# Nanobody design against a Haloarcula four-helix bundle copper-binding protein

Target sequence: MSQPLTDAAHLSERERECLELCRHAVEVCEWCADECAGLDGMTECVRHCRDVTDVASLHCKLLARGSAHREALAGLCATVCRQCAEECRQHDHDHCRACAEVLSECAEACESMVK

Starting nanobody, numbered sequentially along the chain: QVQLVESGGGLVQAGGSLRLSCAASGSKVSDYVVGWYRQAPGKQREVVATSFSRNFTFYADSVKGRFTISRDNDKNTVDLQMNNLKPEDTADYYCRARERFGNPGGEKYWGQGTQVTVSS

Predicted complex (target, then binder):
């Protein structure tokens, strides 16, 4: 039996903000990794972006369906976002700067979800 | 598979404006992350603006405040409004569509480009 999924029926304001920021993080990291693929010295940035993409995608799914596990995953999501942001700040590319800003916001939102 | 055709390029005086249009066929632009890129003679192609889903956009620092990217799902286009143009904006401009949720180096679709020349 499928349940209808509504944008915010079961989510607090904080959870809705976190969901939106995590969706932004997924998209910007996929894009940032793609922009980095043709550049020298960007292998670590790509690795971190892939980790964010995987973890934040899962977090988005858990938040959207109100999973009991969403707070546990938020801790890991915050960690990977902060590590990726730190890596992005080591590079002087516009896409890296944009990525670091988005990931910092996402990490803050994810941290607010952890007790 | 999506096909992309750019239009709207031309010669313009510094300080002027142009509107570039990326028309898509074969698929809907709403299914893609769509960006405008440019390549000046002798330089590498660089991203100018990227339209993500959910009203999220990116602009290169060199064009922020002057360029605006927009989608029109009814016309199946992604446009780039370029204001206060400078000679350094002279380049071939390309539209690129990429499927969302792809791996790095995933499938990308490019248009043939439209030429913009900004005279001083």
């Amino acid at each position: 039996m499928s349940q209808p999924l509504t944008d915010a029926a079961h989510l607090s304001e904080r959870e809705r903000e976190c969901l939106e920021l995590c969706r932004h993080a997924v998209e910007v990291c996929e894009w940032c990794a793609d922009e980095c693929a043709g550049l020298d010295g960007m292998t670590e940035c790509v690795r971190h972006c892939r980790d964010v993409t995987d973890v934040a995608s899962l977090h988005c799914k858990l938040l959207a369906r109100g999973s009991a596990h969403r707070e546990a995953l938020a801790g890991l999501c915050a960690t990977v976002c902060r590590q990726c942001a730190e890596e992005c700040r080591q590079h002087d590319h516009d896409h890296c700067r944009a990525c670091a800003e988005v990931l910092s916001e996402c990490a803050e939102a994810c941290e607010s979800m952890v007790k | 598979q999506v096909q992309l055709v750019e239009s709207g390029g031309g010669l313009v005086q510094a300080g002027g404006s142009l509107r570039l249009s990326c028309a898509a066929s074969g698929s809907k632009v709403s299914d893609y992350v769509v960006g405008w890129y440019r390549q000046a003679p002798g330089k590498q192609r660089e991203v100018v603006a990227t339209s993500f889903s959910r009203n999220f956009t990116f602009y290169a620092d060199s064009v922020k405040g002057r360029f605006t990217i927009s989608r029109d799902n009814d016309k199946n286009t992604v446009d780039l409004q370029m204001n206060n143009l400078k000679p350094e904006d002279t380049a071939d401009y390309y539209c690129r569509a990429r499927e969302r949720f792809g791996n790095p180096g995933g499938e990308k679709y490019w248009g043939q480009g439209t030429q913009v020349t900004v005279s001083s």

All structures and binding outcomes here are computed predictions, untested by experiment.

## Round 1: Ser53Leu + Phe58Tyr + Phe101Glu

With Ser53Leu + Phe58Tyr + Phe101Glu, predicted affinity decreases sharply from the starting design. In CDR3, Phe101 lies against target Val26 and Glu30, whereas Glu101 only grazes Glu30, plausibly because like charges repel. In CDR2, Leu53 gives up a side-chain hydrogen bond to target Glu27, while Tyr58 keeps the old ring's partners. No mutation can be blamed individually.

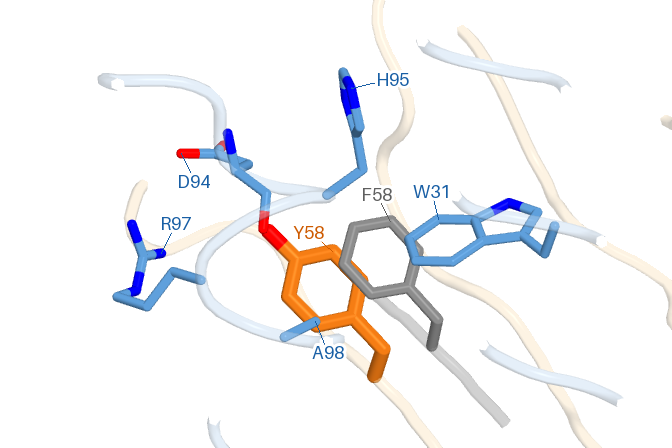
Phe58Tyr, with the old side chain gray, the new one orange, and target Trp31, Asp94, His95, Arg97 and Ala98 blue. Dashes in these pictures mark polar contacts in a single prediction; the description keeps to bonds found in a majority of the models.

## Round 2: Arg54Lys + Phe58Gly + Phe101Gly

Arg54Lys + Phe58Gly + Phe101Gly is predicted to bind far more weakly than the start, and no reliable pose emerges. Lys54 preserves the charge that sits near target Arg23. The glycines seem likelier causes, since they remove the rings covering target Trp31 and Val26 and may loosen both loops.

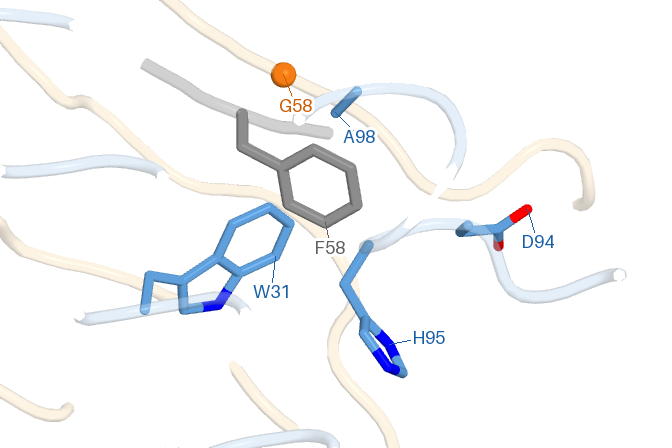
Phe58Gly beside target Trp31, Asp94, His95 and Ala98.

## Round 3: Thr50Phe + Ser53Glu + Phe56Gln

The CDR2 combination Thr50Phe + Ser53Glu + Phe56Gln is expected to hurt binding. Phe50 still meets target Trp31, but Glu53 puts a negative charge beside target Glu27. Gln56 keeps target His24 and loses Val28 and Val102. These costs apparently outweigh new salt bridges to target Glu20 and Glu30.

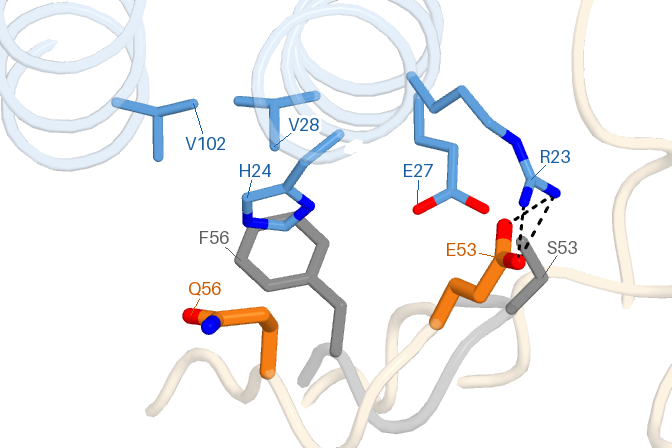
Phe56Gln and Ser53Glu with target Arg23, His24, Glu27, Val28 and Val102.

## Round 4: Ser53Asp

Ser53Asp leaves predicted affinity about the same, so the starting design remains the current lead. Serine's hydrogen bonds to target Glu27 disappear, and the aspartate sits near target Glu20. Either those bonds matter little, or a new salt bridge from binder Arg98 to target Glu30 helps compensate.

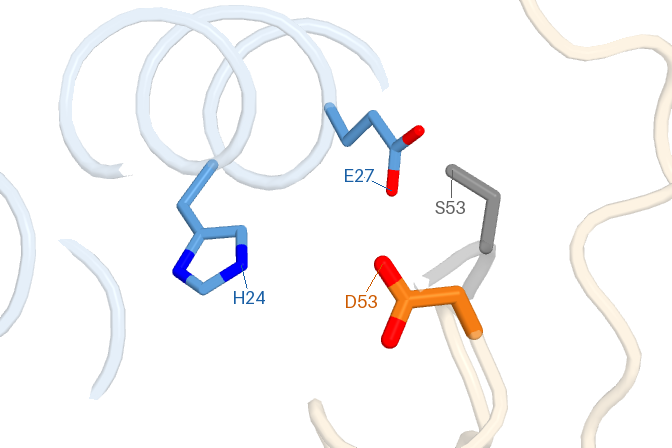
Ser53Asp near target His24 and Glu27.

## Round 5: Val33Thr + Ser53Asp + Phe101Tyr

Val33Thr + Ser53Asp + Phe101Tyr brings a predicted gain and becomes the current lead. Tyr101 retains the contacts with target Val26 and Glu30, Thr33 in CDR1 has no stable partner, and Asp53 lies near the like-charged target Glu27. Binder Arg54 leaves target Arg23, but that also happens with Ser53Asp alone. Thr33 or Tyr101 therefore probably contributes, though the contacts do not show how.

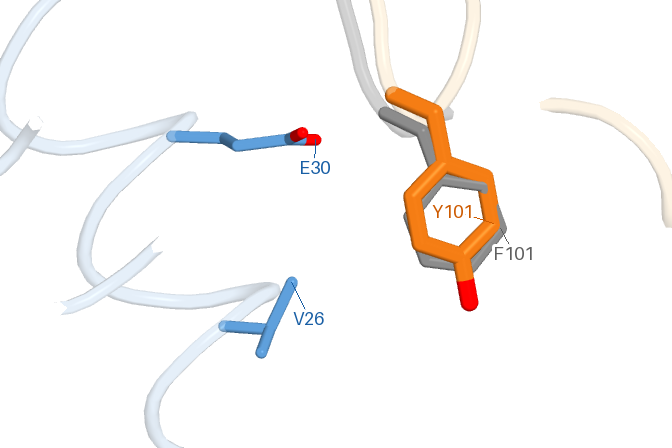
Phe101Tyr with target Val26 and Glu30.

## Round 6: Asp53Tyr + Phe58Leu + Gly105Leu

By the score, Asp53Tyr + Phe58Leu + Gly105Leu is far inferior to the current lead. Leu58 trades target Trp31 and Asp94 for Val28 and Val102. Tyr53 hardly reaches target Glu27, and Leu105 in CDR3 finds no lasting contact. Binder Thr50 also loses its hydrogen bond to target Trp31, and binder Arg100 its salt bridge to target Glu27, suggesting a disturbance across both loops.

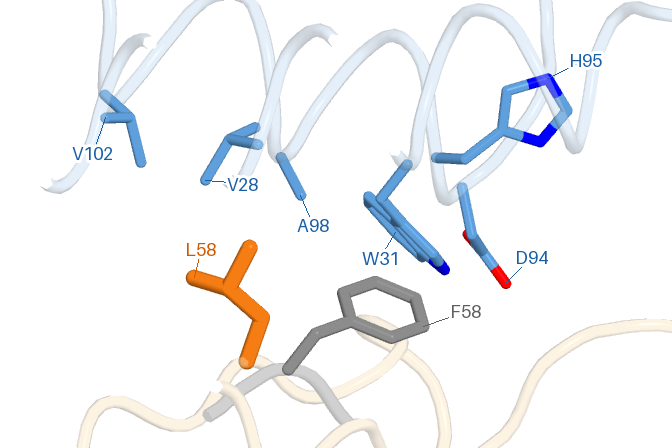
Phe58Leu among target Val28, Trp31, Asp94, His95, Ala98 and Val102.

## Round 7: Asp53Asn + Arg98Leu + Pro104Ala

Predicted binding holds roughly level with Asp53Asn + Arg98Leu + Pro104Ala, which is not carried forward. In CDR3, Leu98 forfeits a salt bridge to target Asp34 but rests against that residue and Trp31. Asn53 removes a like-charge pairing with target Glu27, and Ala104 touches target Arg50. Gains and losses may cancel.

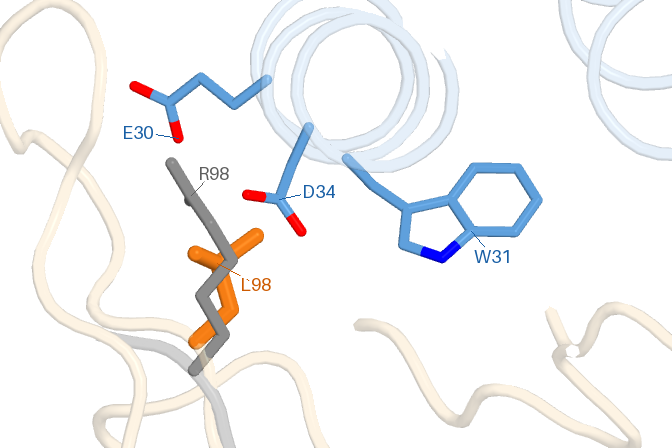
Arg98Leu with target Glu30, Trp31 and Asp34.

## Round 8: Phe58Asp

Phe58Asp alone causes a large predicted loss, and the binder can no longer be placed with confidence. Phe58 sits against target Trp31, Asp94 and Ala98. Aspartate would remove most of that nonpolar surface and bring a carboxylate toward target Asp94, a likely double penalty.

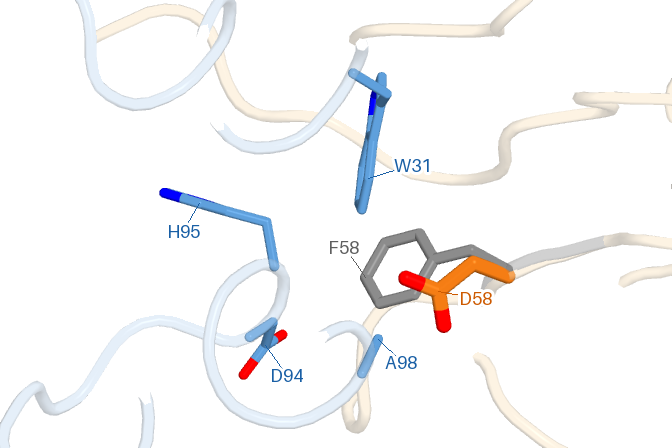
Phe58Asp overlaid on the earlier pose, with target Trp31, Asp94, His95 and Ala98.

## Round 9: Phe58Val

Predicted affinity increases with Phe58Val, making it the current lead. Valine keeps target Trp31 and Ala98 but releases Asp94, which binder Ala60 now touches. Set against aspartate, this suggests that nonpolar character matters more here than a ring. The gain itself is hard to explain, since binder Tyr101 loses a backbone hydrogen bond and two framework acids approach target acids.

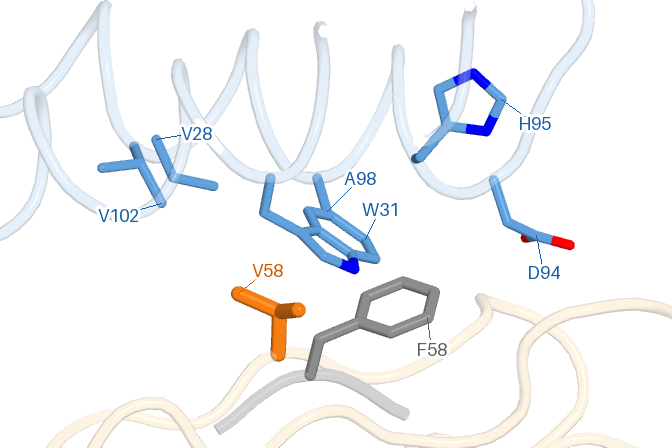
Phe58Val among target Val28, Trp31, Asp94, His95, Ala98 and Val102.

## Round 10: Arg96Phe

The Arg96Phe variant is predicted to bind more weakly. At the base of CDR3, Arg96 forms salt bridges with target Asp34 and Glu35, while phenylalanine makes no persistent contact. With no other contact changing, the loss most likely reflects the value of a positive charge at this acidic pair.

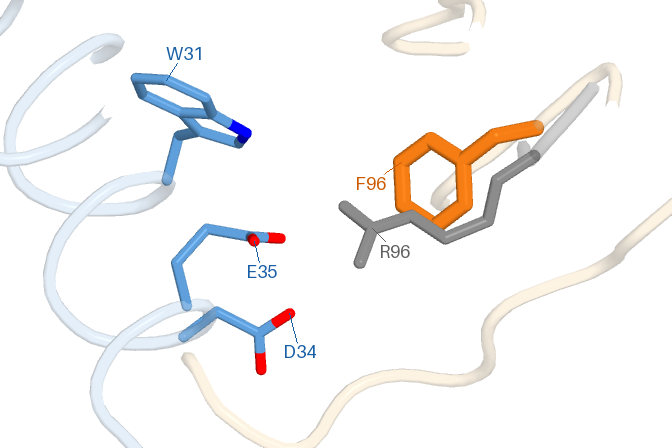
Arg96Phe with target Trp31, Asp34 and Glu35.

## Round 11: Val29Ile + Arg98Met + Tyr101Gly

Val29Ile + Arg98Met + Tyr101Gly is comparable by the score, and the current lead stands. Position 29 in CDR1 has no steady partner either way. Met98, like leucine earlier, exchanges the salt bridge for packing against target Trp31 and Asp34. Tyr101 only brushes target Glu30 in this lead, so its ring may be expendable, and Gly101 makes a backbone hydrogen bond there.

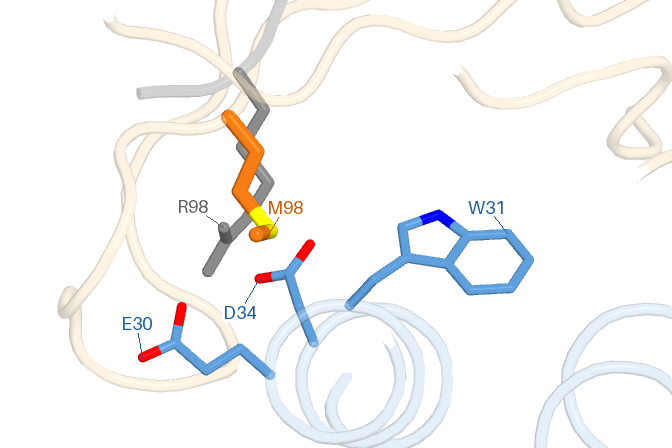
Arg98Met with target Glu30, Trp31 and Asp34.

## Round 12: Asp53Glu + Phe56Ile + Arg96Leu

Asp53Glu + Phe56Ile + Arg96Leu is expected to hurt badly and yields no dependable pose. Leu96 cannot form arginine's salt bridges, Ile56 replaces a ring spanning target His24, Glu27, Val28 and Val102, and Glu53 lengthens an acid already near target Glu27. The drop exceeds that of Arg96Phe, so the CDR2 mutations may add to the damage.

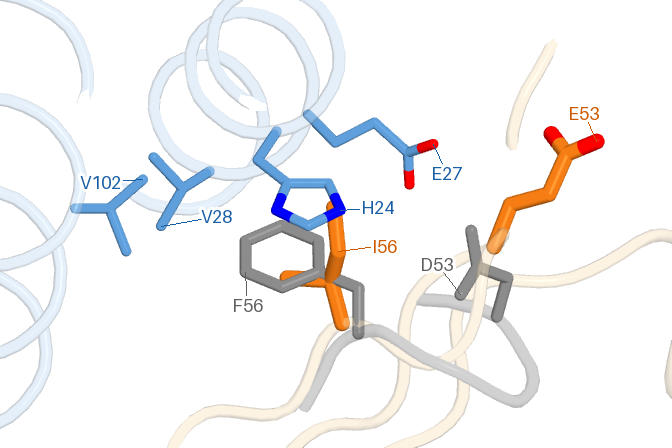
Phe56Ile and Asp53Glu overlaid on the earlier pose, with target His24, Glu27, Val28 and Val102.

## Round 13: Phe56Lys + Val58Phe + Asn103Gly

Phe56Lys + Val58Phe + Asn103Gly is predicted to bind more tightly and takes over as the current lead. The pose shifts. Lys56 keeps only target His24, while the restored Phe58 meets target Trp31, Asp94, His95 and Ala98. In CDR3, Gly103 forms a backbone hydrogen bond to target Glu30, where asparagine has no stable contact.

Binder Thr33 now hydrogen-bonds to target Glu27, and the charge of binder Asp53 no longer crowds that residue. Glycine's flexibility and lysine's charge may suit this acidic face, but their contributions cannot be separated.

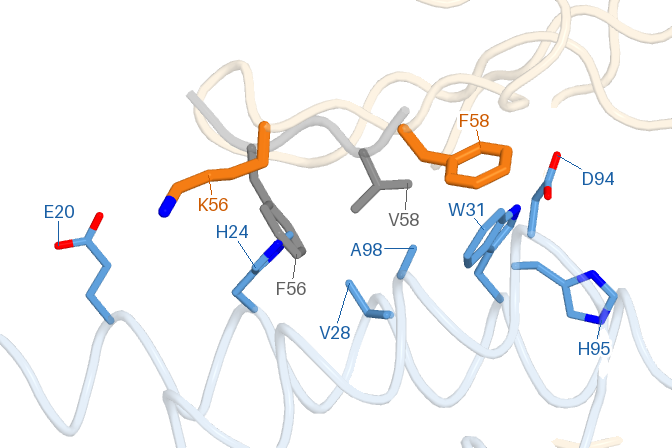
Val58Phe and Phe56Lys with target Glu20, His24, Val28, Trp31, Asp94, His95 and Ala98.

## Round 14: Phe58Tyr + Arg100Lys + Gly103Asp

Phe58Tyr + Arg100Lys + Gly103Asp gives a predicted loss. Tyr58 keeps the same neighbours, but Lys100 in CDR3 touches target Glu27 without arginine's salt bridge. Asp103 loses the backbone bond to target Glu30, and binder Arg98 loses its salt bridge to the same residue. An added acid plausibly fits poorly beside that glutamate.

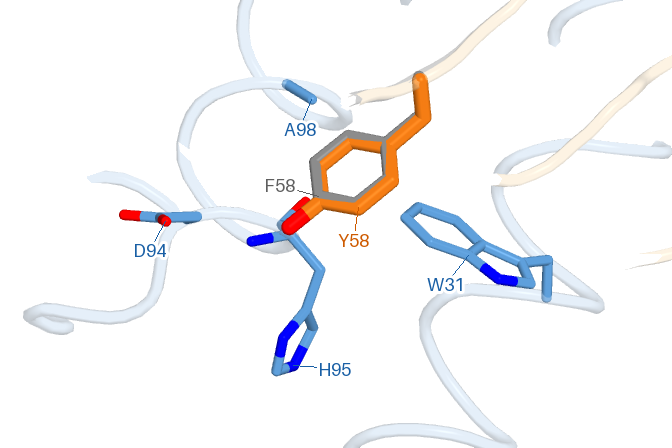
Phe58Tyr beside target Trp31, Asp94, His95 and Ala98.

## Round 15: Thr33Ile + Phe52Leu + Tyr101Met

With Thr33Ile + Phe52Leu + Tyr101Met, predicted affinity decreases steeply and the pose becomes uncertain. Isoleucine lacks the hydroxyl that bonds to target Glu27. The other mutations remove rings: Phe52 in CDR2 covers target His24, Glu27, Val28 and Trp31, and Tyr101 lies on target Val26 and Glu27. Any of these could contribute.

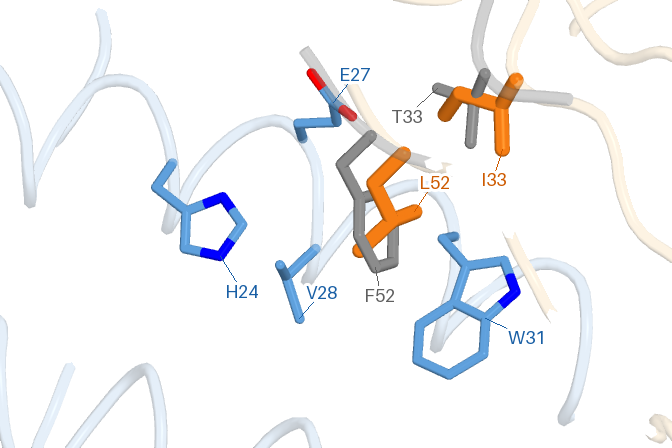
Phe52Leu and Thr33Ile with target His24, Glu27, Val28 and Trp31.

## Round 16: Phe52Tyr

Phe52Tyr is far inferior by the score, with no trustworthy pose. It adds only a hydroxyl to the ring lying among target His24, Glu27, Val28 and Trp31. That site probably lacks either the room or a hydrogen-bond partner for a polar tip.

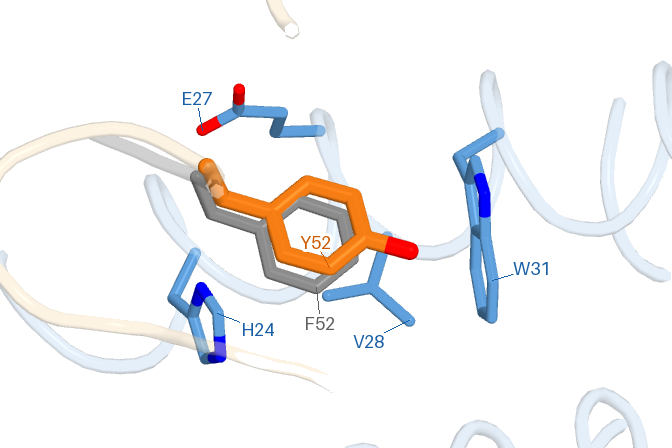
Phe52Tyr overlaid on the earlier pose, with target His24, Glu27, Val28 and Trp31.

## Final design: Val33Thr + Ser53Asp + Phe56Lys + Phe101Tyr + Asn103Gly

The round 13 design is the best overall. It is predicted to bind far more tightly than the start, with a confidently modelled interface.

Final sequence: QVQLVESGGGLVQAGGSLRLSCAASGSKVSDYTVGWYRQAPGKQREVVATSFDRNKTFYADSVKGRFTISRDNDKNTVDLQMNNLKPEDTADYYCRARERYGGPGGEKYWGQGTQVTVSS

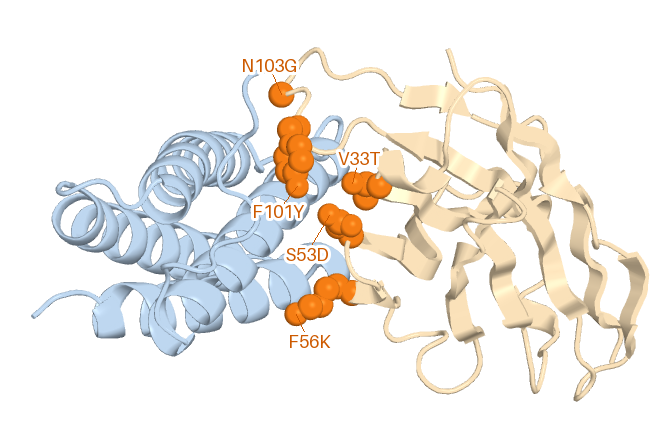
The final complex, with the target pale blue, the binder pale orange and side chains that differ from the start as orange spheres.

## What this target wants

The predictions favor nonpolar packing around target Trp31, with positive charges and hydrogen bonds addressing target Glu27, Glu30, Asp34 and Glu35.

Single mutations give the firmest guidance. Binder position 52 favors phenylalanine over even tyrosine. Position 58 favors a hydrophobic side chain that reaches target Trp31 and Ala98: valine wins in one background, and phenylalanine serves in the best design. Position 96 favors arginine, bridging target Asp34 and Glu35.

Support for the surrounding binder residues is less direct. In the final model, Thr33 and Arg100 engage target Glu27, and Gly103 bonds to target Glu30. Binder Tyr37 and Lys108, never mutated, meet target Glu35 and Asp34 respectively. Positions 56, 98 and 101 look adaptable depending on the accompanying mutations, and position 53 tolerates small polar residues.

The predictions argue against a hydroxyl on the ring at binder position 52, an acid at 58, and losing the charge at 96. Acids at 101 or 103, larger residues at 53, and glycine, leucine or tyrosine at 58 also deserve caution, though they are tested only in combinations.